A phenylalanine in a loop, flanked by an aspartate and a helix carrying both greasy and charged side chains, marks this site on ribosomal RNA large subunit methyltransferase E from Desulfobacterales. Every structure and outcome here is a prediction, with no experimental measurement behind it.

Target sequence: MKYSTNKNNKWEDHYARKARQEKYPARSVYKLKEIQEKFKPIQKGQRILDLGCAPGSWLMYAAEEVGPSGKVVGIDIMPVTVTLPKNAMAYEADAFAMDDQAPFLGEIKYHVVMSDMAPSTTGNKHVDSARSYNLSEAAFFVARKALMTDGVFICKIFQGEDFERFMNLIKASYTKYKLFRPKSTRKESREIYVIGFGKKDESPENGTETITGGNEYVGS

Starting minibinder, 87 residues: DDDDLDDASDEELADVLPANALLLFGDRALAAARRAIAERPEEFLAVGRRIVRQYRRAARRGDLDGKFRARQALYRFFRRELGVVRR

Modelled complex:
Amino acid sequence: MKYSTNKNNKWEDHYARKARQEKYPARSVYKLKEIQEKFKPIQKGQRILDLGCAPGSWLMYAAEEVGPSGKVVGIDIMPVTVTLPKNAMAYEADAFAMDDQAPFLGEIKYHVVMSDMAPSTTGNKHVDSARSYNLSEAAFFVARKALMTDGVFICKIFQGEDFERFMNLIKASYTKYKLFRPKSTRKESREIYVIGFGKKDESPENGTETITGGNEYVGS
Amino acid sequence: DDDDLDDASDEELADVLPANALLLFGDRALAAARRAIAERPEEFLAVGRRIVRQYRRAARRGDLDGKFRARQALYRFFRRELGVVRR
């Protein structure tokens, strides 16, 4: 009797199985590997900040790529329980609620800030898109403080009603950008990655983008 | 720098605060915010009004960092008062 049904219908589990074989905590590592292969934002010796780093797959991979002269710092509301390389560390912290005195934000500047944060989904795509936007905006503002001039920002976002608003933030702060959907992304997922290159010097506040969002962070 | 045009009414806050709890924390937070308004409206709405005012003042000035700080304040308020986490 042939057992091909499981293999034919389970090929989307390939990345989860591969992650276990390669000792990564989660399959999300292959999304960062694809970004690295295509755009090479991570270089030897760099200092990298990873937002939403638990369970640690992006931390581990980035630590390998920057090598022993580089450093990767992660933050997440969930603890990272896997053993990390010497050049990687994680803080239990909330990117949405961080203050300016956090040990990883002070005078330290990063070459790359990356975020794979996503909300727990509700099944309502409009709510889920708005929640994703809130996380991506938080990552954007952390990167605004943490990233050096000419640095790179990598951010997951769900495509939806607020996507253009997010892209306007990116266009104002980065000299160019790319949109990328990894092959390892599940077919039904609306997620996409935005990669901002060439972080600009921090400018005075720009009032021209304000107006269309009018009534604010609620039901607009 | 007090501008009365930025102050939300209690009726408006009763809509705005649960909607933001939903967006920040999900369905459990929506329900929790509605309960907080029903059980302790004066205390809960007073803090919420202050934060919404901060947001609106920042928005009127085009102050992106101020808008985000107000959203952070709202997030921390809900986390403290509603017993919710972002997962």

That phenylalanine, target Phe96, lay against binder Leu24 and Tyr75. The binder's first helix met target Val127, Arg131, Tyr217 and Val218. Its fourth helix ran from target Phe141 and Arg144 to Asp94, and its tail reached target Ser120. Each round was built on, and compared with, the best design so far, called the reference.

## Round 1: position 23

Changing binder Leu23 to Thr, in the first helix, was predicted to impair binding severely. Leu23 had made a backbone hydrogen bond to target Arg131, whereas the variant could not be placed reliably. Threonine is shorter and less favorable in a helix, which this starting background may not have tolerated.

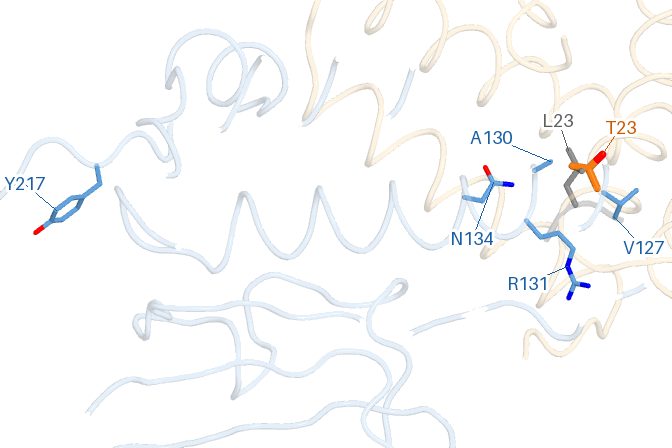
Binder Leu23 to Thr, with the old side chain gray, the new one orange, and target residues including Ala130, Arg131 and Asn134 blue. These views use one predicted model apiece and draw its polar contacts as dashes; the text goes by what most predictions agree on, which may be fewer bonds.

## Round 2: positions 19, 25 and 86

Binder Ala19 to Phe, Phe25 to Arg and Arg86 to Met together gave a poorer predicted binder, with an uncertain placement. In the first helix, Ala19 had lacked a steady contact and Phe25 had only grazed target Arg131. In the tail, Arg86 had touched target Leu135 and formed a salt bridge with Asp94. Methionine cannot make that bridge, a plausible cost, although no change was isolated.

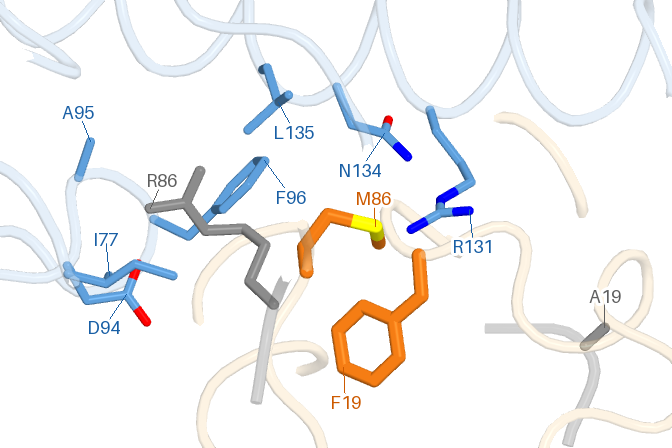
Binder Arg86 to Met and Ala19 to Phe, with target Asp94, Phe96, Arg131 and Leu135.

## Round 3: position 20

Binder Asn20 to Tyr was expected to reduce affinity. The asparagine had rested against target Tyr217 and Val218, but the larger ring found no lasting partner and the binder shifted. A few contacts formed elsewhere, while others disappeared, including the salt bridge from binder Arg79 to target Asp94. The ring may have been too bulky for this part of the first helix.

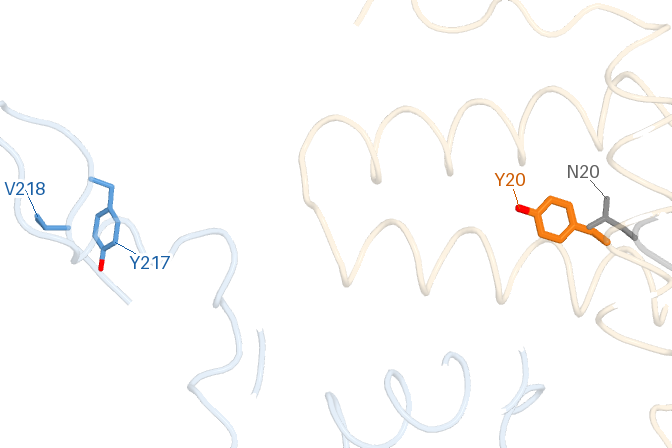
Binder Asn20 to Tyr, with target Tyr217 and Val218.

## Round 4: position 25

Binder Phe25 to Tyr was predicted to destabilize the complex. Phe25 had only brushed target Arg131, yet adding a hydroxyl left the binder without a dependable placement. So faint a contact does not explain the result.

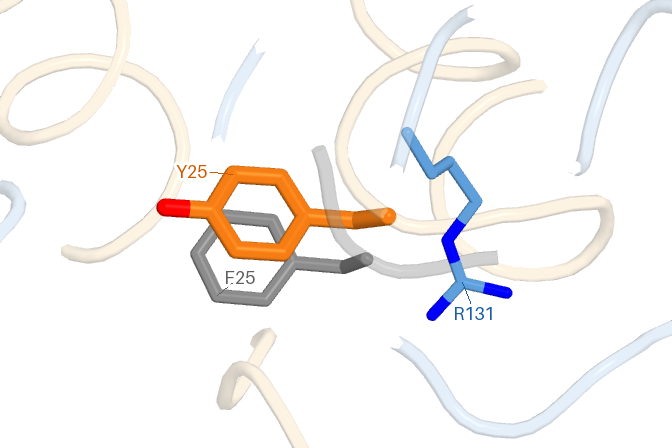
Binder Phe25 to Tyr, with target Arg131.

## Round 5: position 19

Binder Ala19 to Tyr was expected to enhance affinity greatly, and the variant became the reference. Neither residue made a steady target contact. Nearby, binder Leu23 gained contact with target Ala130, and binder Asn20 lost target Val218. These small differences hardly account for the gain; the tyrosine may have acted indirectly, by steadying or repositioning the first helix.

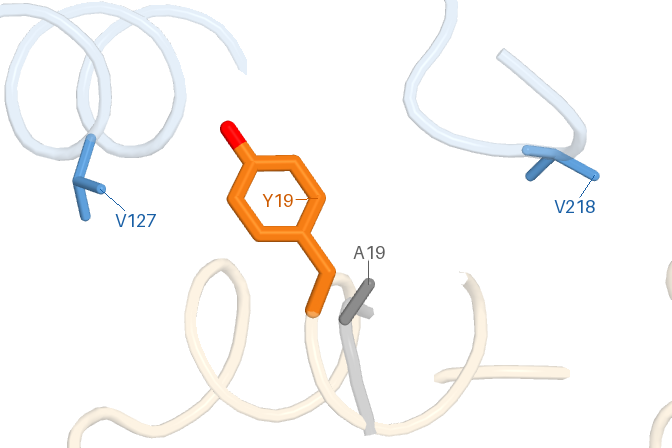
Binder Ala19 to Tyr, with target Val127 and Val218.

## Round 6: positions 23, 26 and 65

Combining binder Leu23 to Met, Gly26 to Tyr and Asp65 to Gln was predicted to be very harmful, and no clear binding arrangement emerged. Leu23 had lain against target Val127, Ala130 and Arg131, with the loop residue Gly26 just reaching Arg131. Asp65, in the fourth helix, had paired with target Arg144. Losing that charge pair or crowding the loop could have mattered, but the effects could not be separated.

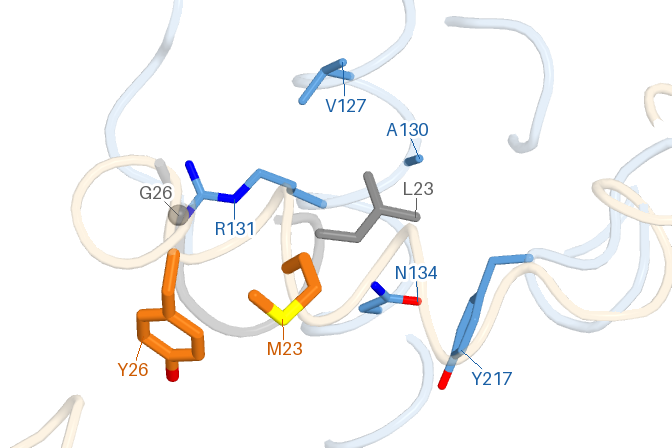
Binder Leu23 to Met and Gly26 to Tyr, laid onto the reference pose, with target Val127, Ala130 and Arg131.

## Round 7: position 87

Binder Arg87 to Leu was predicted to be harmless but no improvement, and was not kept. This last residue had skimmed target Ile77, Met78, Ser120 and Arg131; as leucine it made a backbone hydrogen bond to Ser120. Such bonds need no particular side chain, and the arginine's charge apparently contributed little.

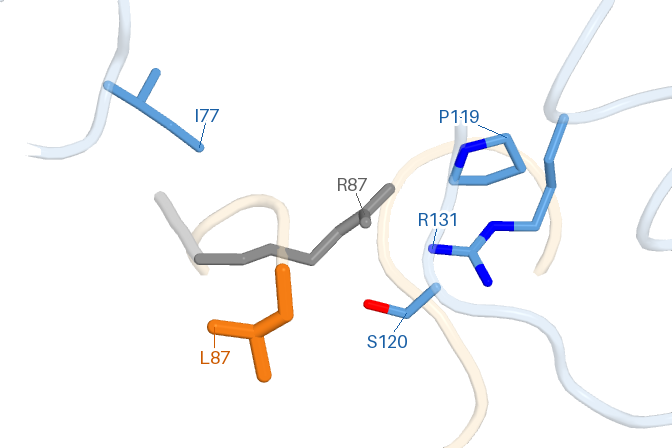
Binder Arg87 to Leu, with target Ile77, Pro119, Ser120 and Arg131.

## Round 8: position 23

Binder Leu23 to Thr, now alongside Tyr19, was predicted to improve binding and was carried forward. Thr23 kept the contact with target Ala130 but gave up Val127 and Arg131. Instead it hydrogen-bonded to target Asn134 through both backbone and side chain, and binder Leu24 also settled against Asn134. A small hydroxyl-bearing side chain suits an asparagine's amide.

Only Tyr19 distinguished this variant from that of round 1, so the value of threonine depended on position 19. Perhaps the tyrosine, one helical turn away, held the helix where these bonds could form.

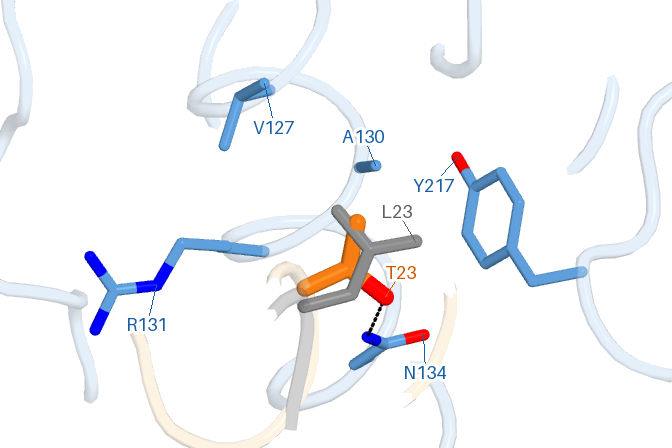
Binder Leu23 to Thr, with target Val127, Ala130, Arg131 and Asn134.

## Round 9: positions 64, 74 and 76

Binder Leu64 to Tyr, Leu74 to Phe and Arg76 to Lys, all in the fourth helix, made a far poorer predicted binder that could not be positioned with confidence. Leu64 had nestled among target Phe141, Leu169 and Ile211, Leu74 had touched target Val218, and Arg76 had hydrogen-bonded to the backbone of target Ala97. The rings may have overfilled spaces suited to leucine, though no single change could be blamed.

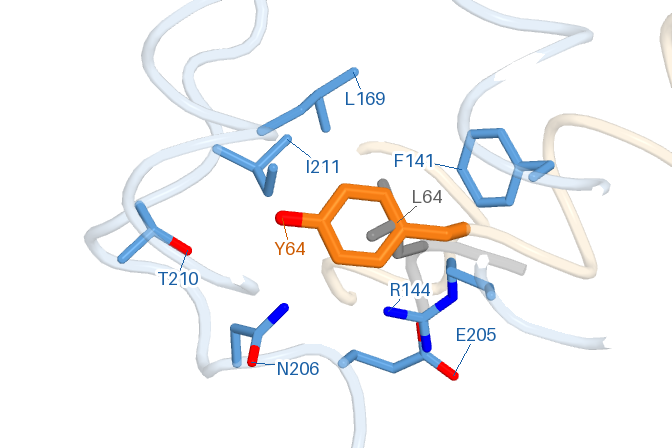
Binder Leu64 to Tyr, laid onto the reference pose, with target Phe141, Arg144, Leu169 and Ile211.

## Round 10: position 67

Binder Lys67 to Met was predicted to impair binding. This fourth-helix residue exchanged a salt bridge with target Glu216 for hydrophobic contact with target Phe141 and Leu169. The binder moved, losing the hydrogen bond from its Tyr55 to Glu216 and the contact between its Arg86 and target Leu135. The new greasy contacts apparently did not repay those losses.

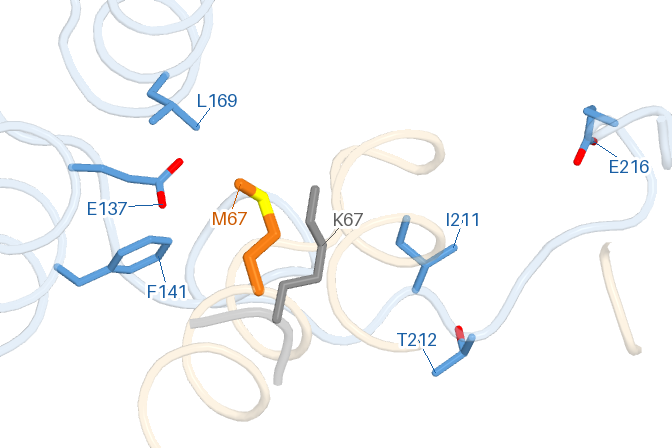
Binder Lys67 to Met, with target Phe141, Leu169 and Glu216.

## Round 11: position 26

Binder Gly26 to Trp was expected to reduce affinity sharply. The glycine had sat at the edge of target Arg131, and the variant had no convincing placement. Glycine permits turns that other residues resist, so a large ring may have strained the loop or crowded the target. Either would also fit round 6.

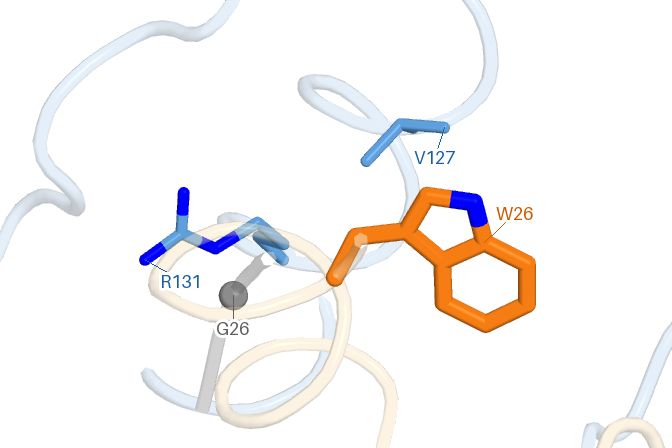
Binder Gly26 to Trp, laid onto the reference pose, with target Val127 and Arg131.

## Round 12: position 23

Binder Thr23 to Trp was predicted to destabilize the complex greatly. Threonine had fitted against target Ala130 while bonding to Asn134; with tryptophan, the bound arrangement became uncertain. The indole lacks threonine's hydroxyl and was probably too large for a spot so close to the target helix.

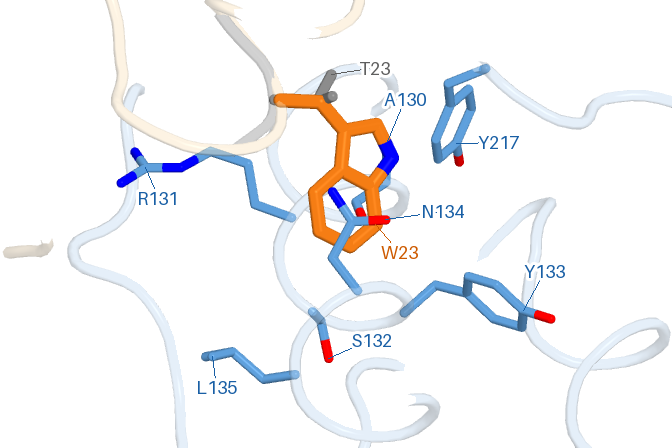
Binder Thr23 to Trp, laid onto the reference pose, with target Ala130, Arg131 and Asn134.

## Round 13: positions 52, 56 and 71

Together, binder Val52 to Asp, Arg56 to His and Arg71 to Lys were predicted to impair binding severely. In the third helix, Val52 had grazed target Gly219 and Arg56 had hydrogen-bonded to its backbone; neither replacement held a contact. In the fourth helix, Lys71 preserved arginine's hydrogen bond to target Asn134 and salt bridge with Glu137, but not its contact with Val218.

The binder shifted and, despite some new contacts, its Thr23 lost target Ala130 and the backbone bond to Asn134. The third-helix changes seemed the likelier cause, but were not tested alone.

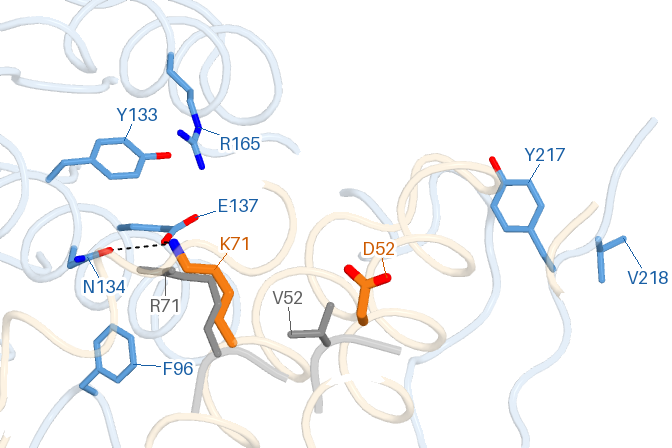
Binder Arg71 to Lys and Val52 to Asp, with target Asn134, Glu137, Tyr217 and Val218.

## Round 14: position 25

Binder Phe25 to His yielded a far poorer predicted binder, with no trustworthy placement. Phe25 had no steady target contact in this reference, so the interface offered no explanation. Arginine, tyrosine and histidine are all more polar than phenylalanine, and every variant carrying one here fared worse, suggesting that the hydrophobic ring supported the binder's own fold.

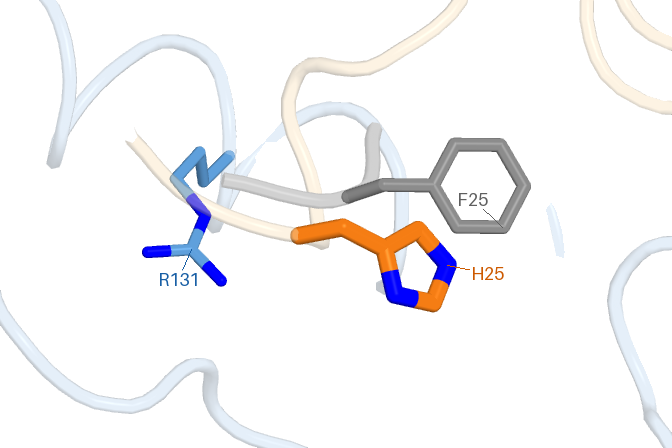
Binder Phe25 to His, laid onto the reference pose, with target Arg131.

## Round 15: positions 27, 71 and 87

Binder Asp27 to Pro, Arg71 to Lys and Arg87 to Gln were jointly predicted to stabilize the complex, and all were kept. Pro27, at the start of the second helix where proline is readily accommodated, touched target Thr122; aspartate had lacked a steady partner. Lys71 retained the bonds to target Asn134 and Glu137, lost Val218 and added a salt bridge with Glu216. Gln87 replaced glancing contacts with a backbone hydrogen bond to target Arg131, and binder Arg86 gained target Phe96. The credit belonged to the combination, since none was tried alone.

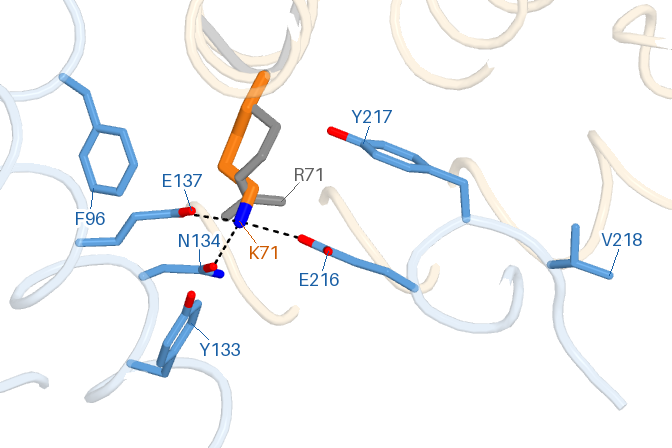
Binder Arg71 to Lys, with target Asn134, Glu137 and Glu216.

## The final design and the site's preferences

The round 15 variant was the best overall and a far better predicted binder than the start, differing from it by Tyr19, Thr23, Pro27, Lys71 and Gln87.

Final sequence: DDDDLDDASDEELADVLPYNALTLFGPRALAAARRAIAERPEEFLAVGRRIVRQYRRAARRGDLDGKFRAKQALYRFFRRELGVVRQ

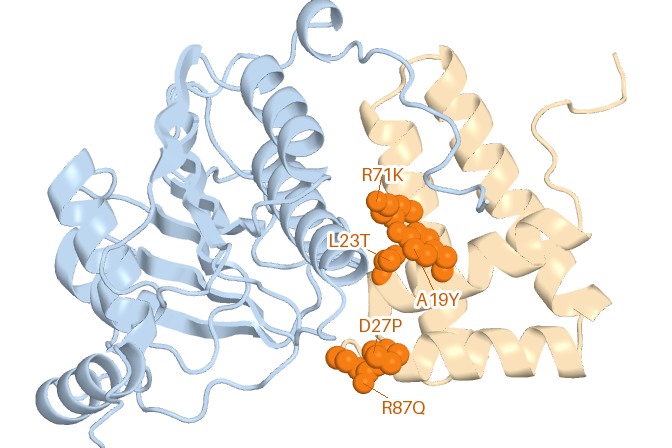
The whole final complex, with the target pale blue, the binder pale orange and side chains that differ from the start as orange spheres.

The predictions favored snug hydrophobic contacts bordered by matched charges. Binder Leu24 and Tyr75 covered target Phe96, while binder Leu64 and Phe68 covered target Phe141. Positive binder side chains met the target's acids: Arg79 and Arg86 at Asp94, Lys71 at Glu137 and Glu216, and Lys67 at Glu209. Binder Asp65 answered target Arg144. Most of these roles rested on modelled contacts rather than single changes.

The clearest preferences in the binder were tyrosine at 19 and, given that tyrosine, a small hydrogen-bonding threonine at 23 facing target Asn134. The predictions also favored keeping binder Phe25 and Gly26 despite their scant target contact, while position 87 was tolerant. They argued against large rings at 20, 23 and 26, more polar side chains at 25, and trading the charge at 67 for hydrophobic contact.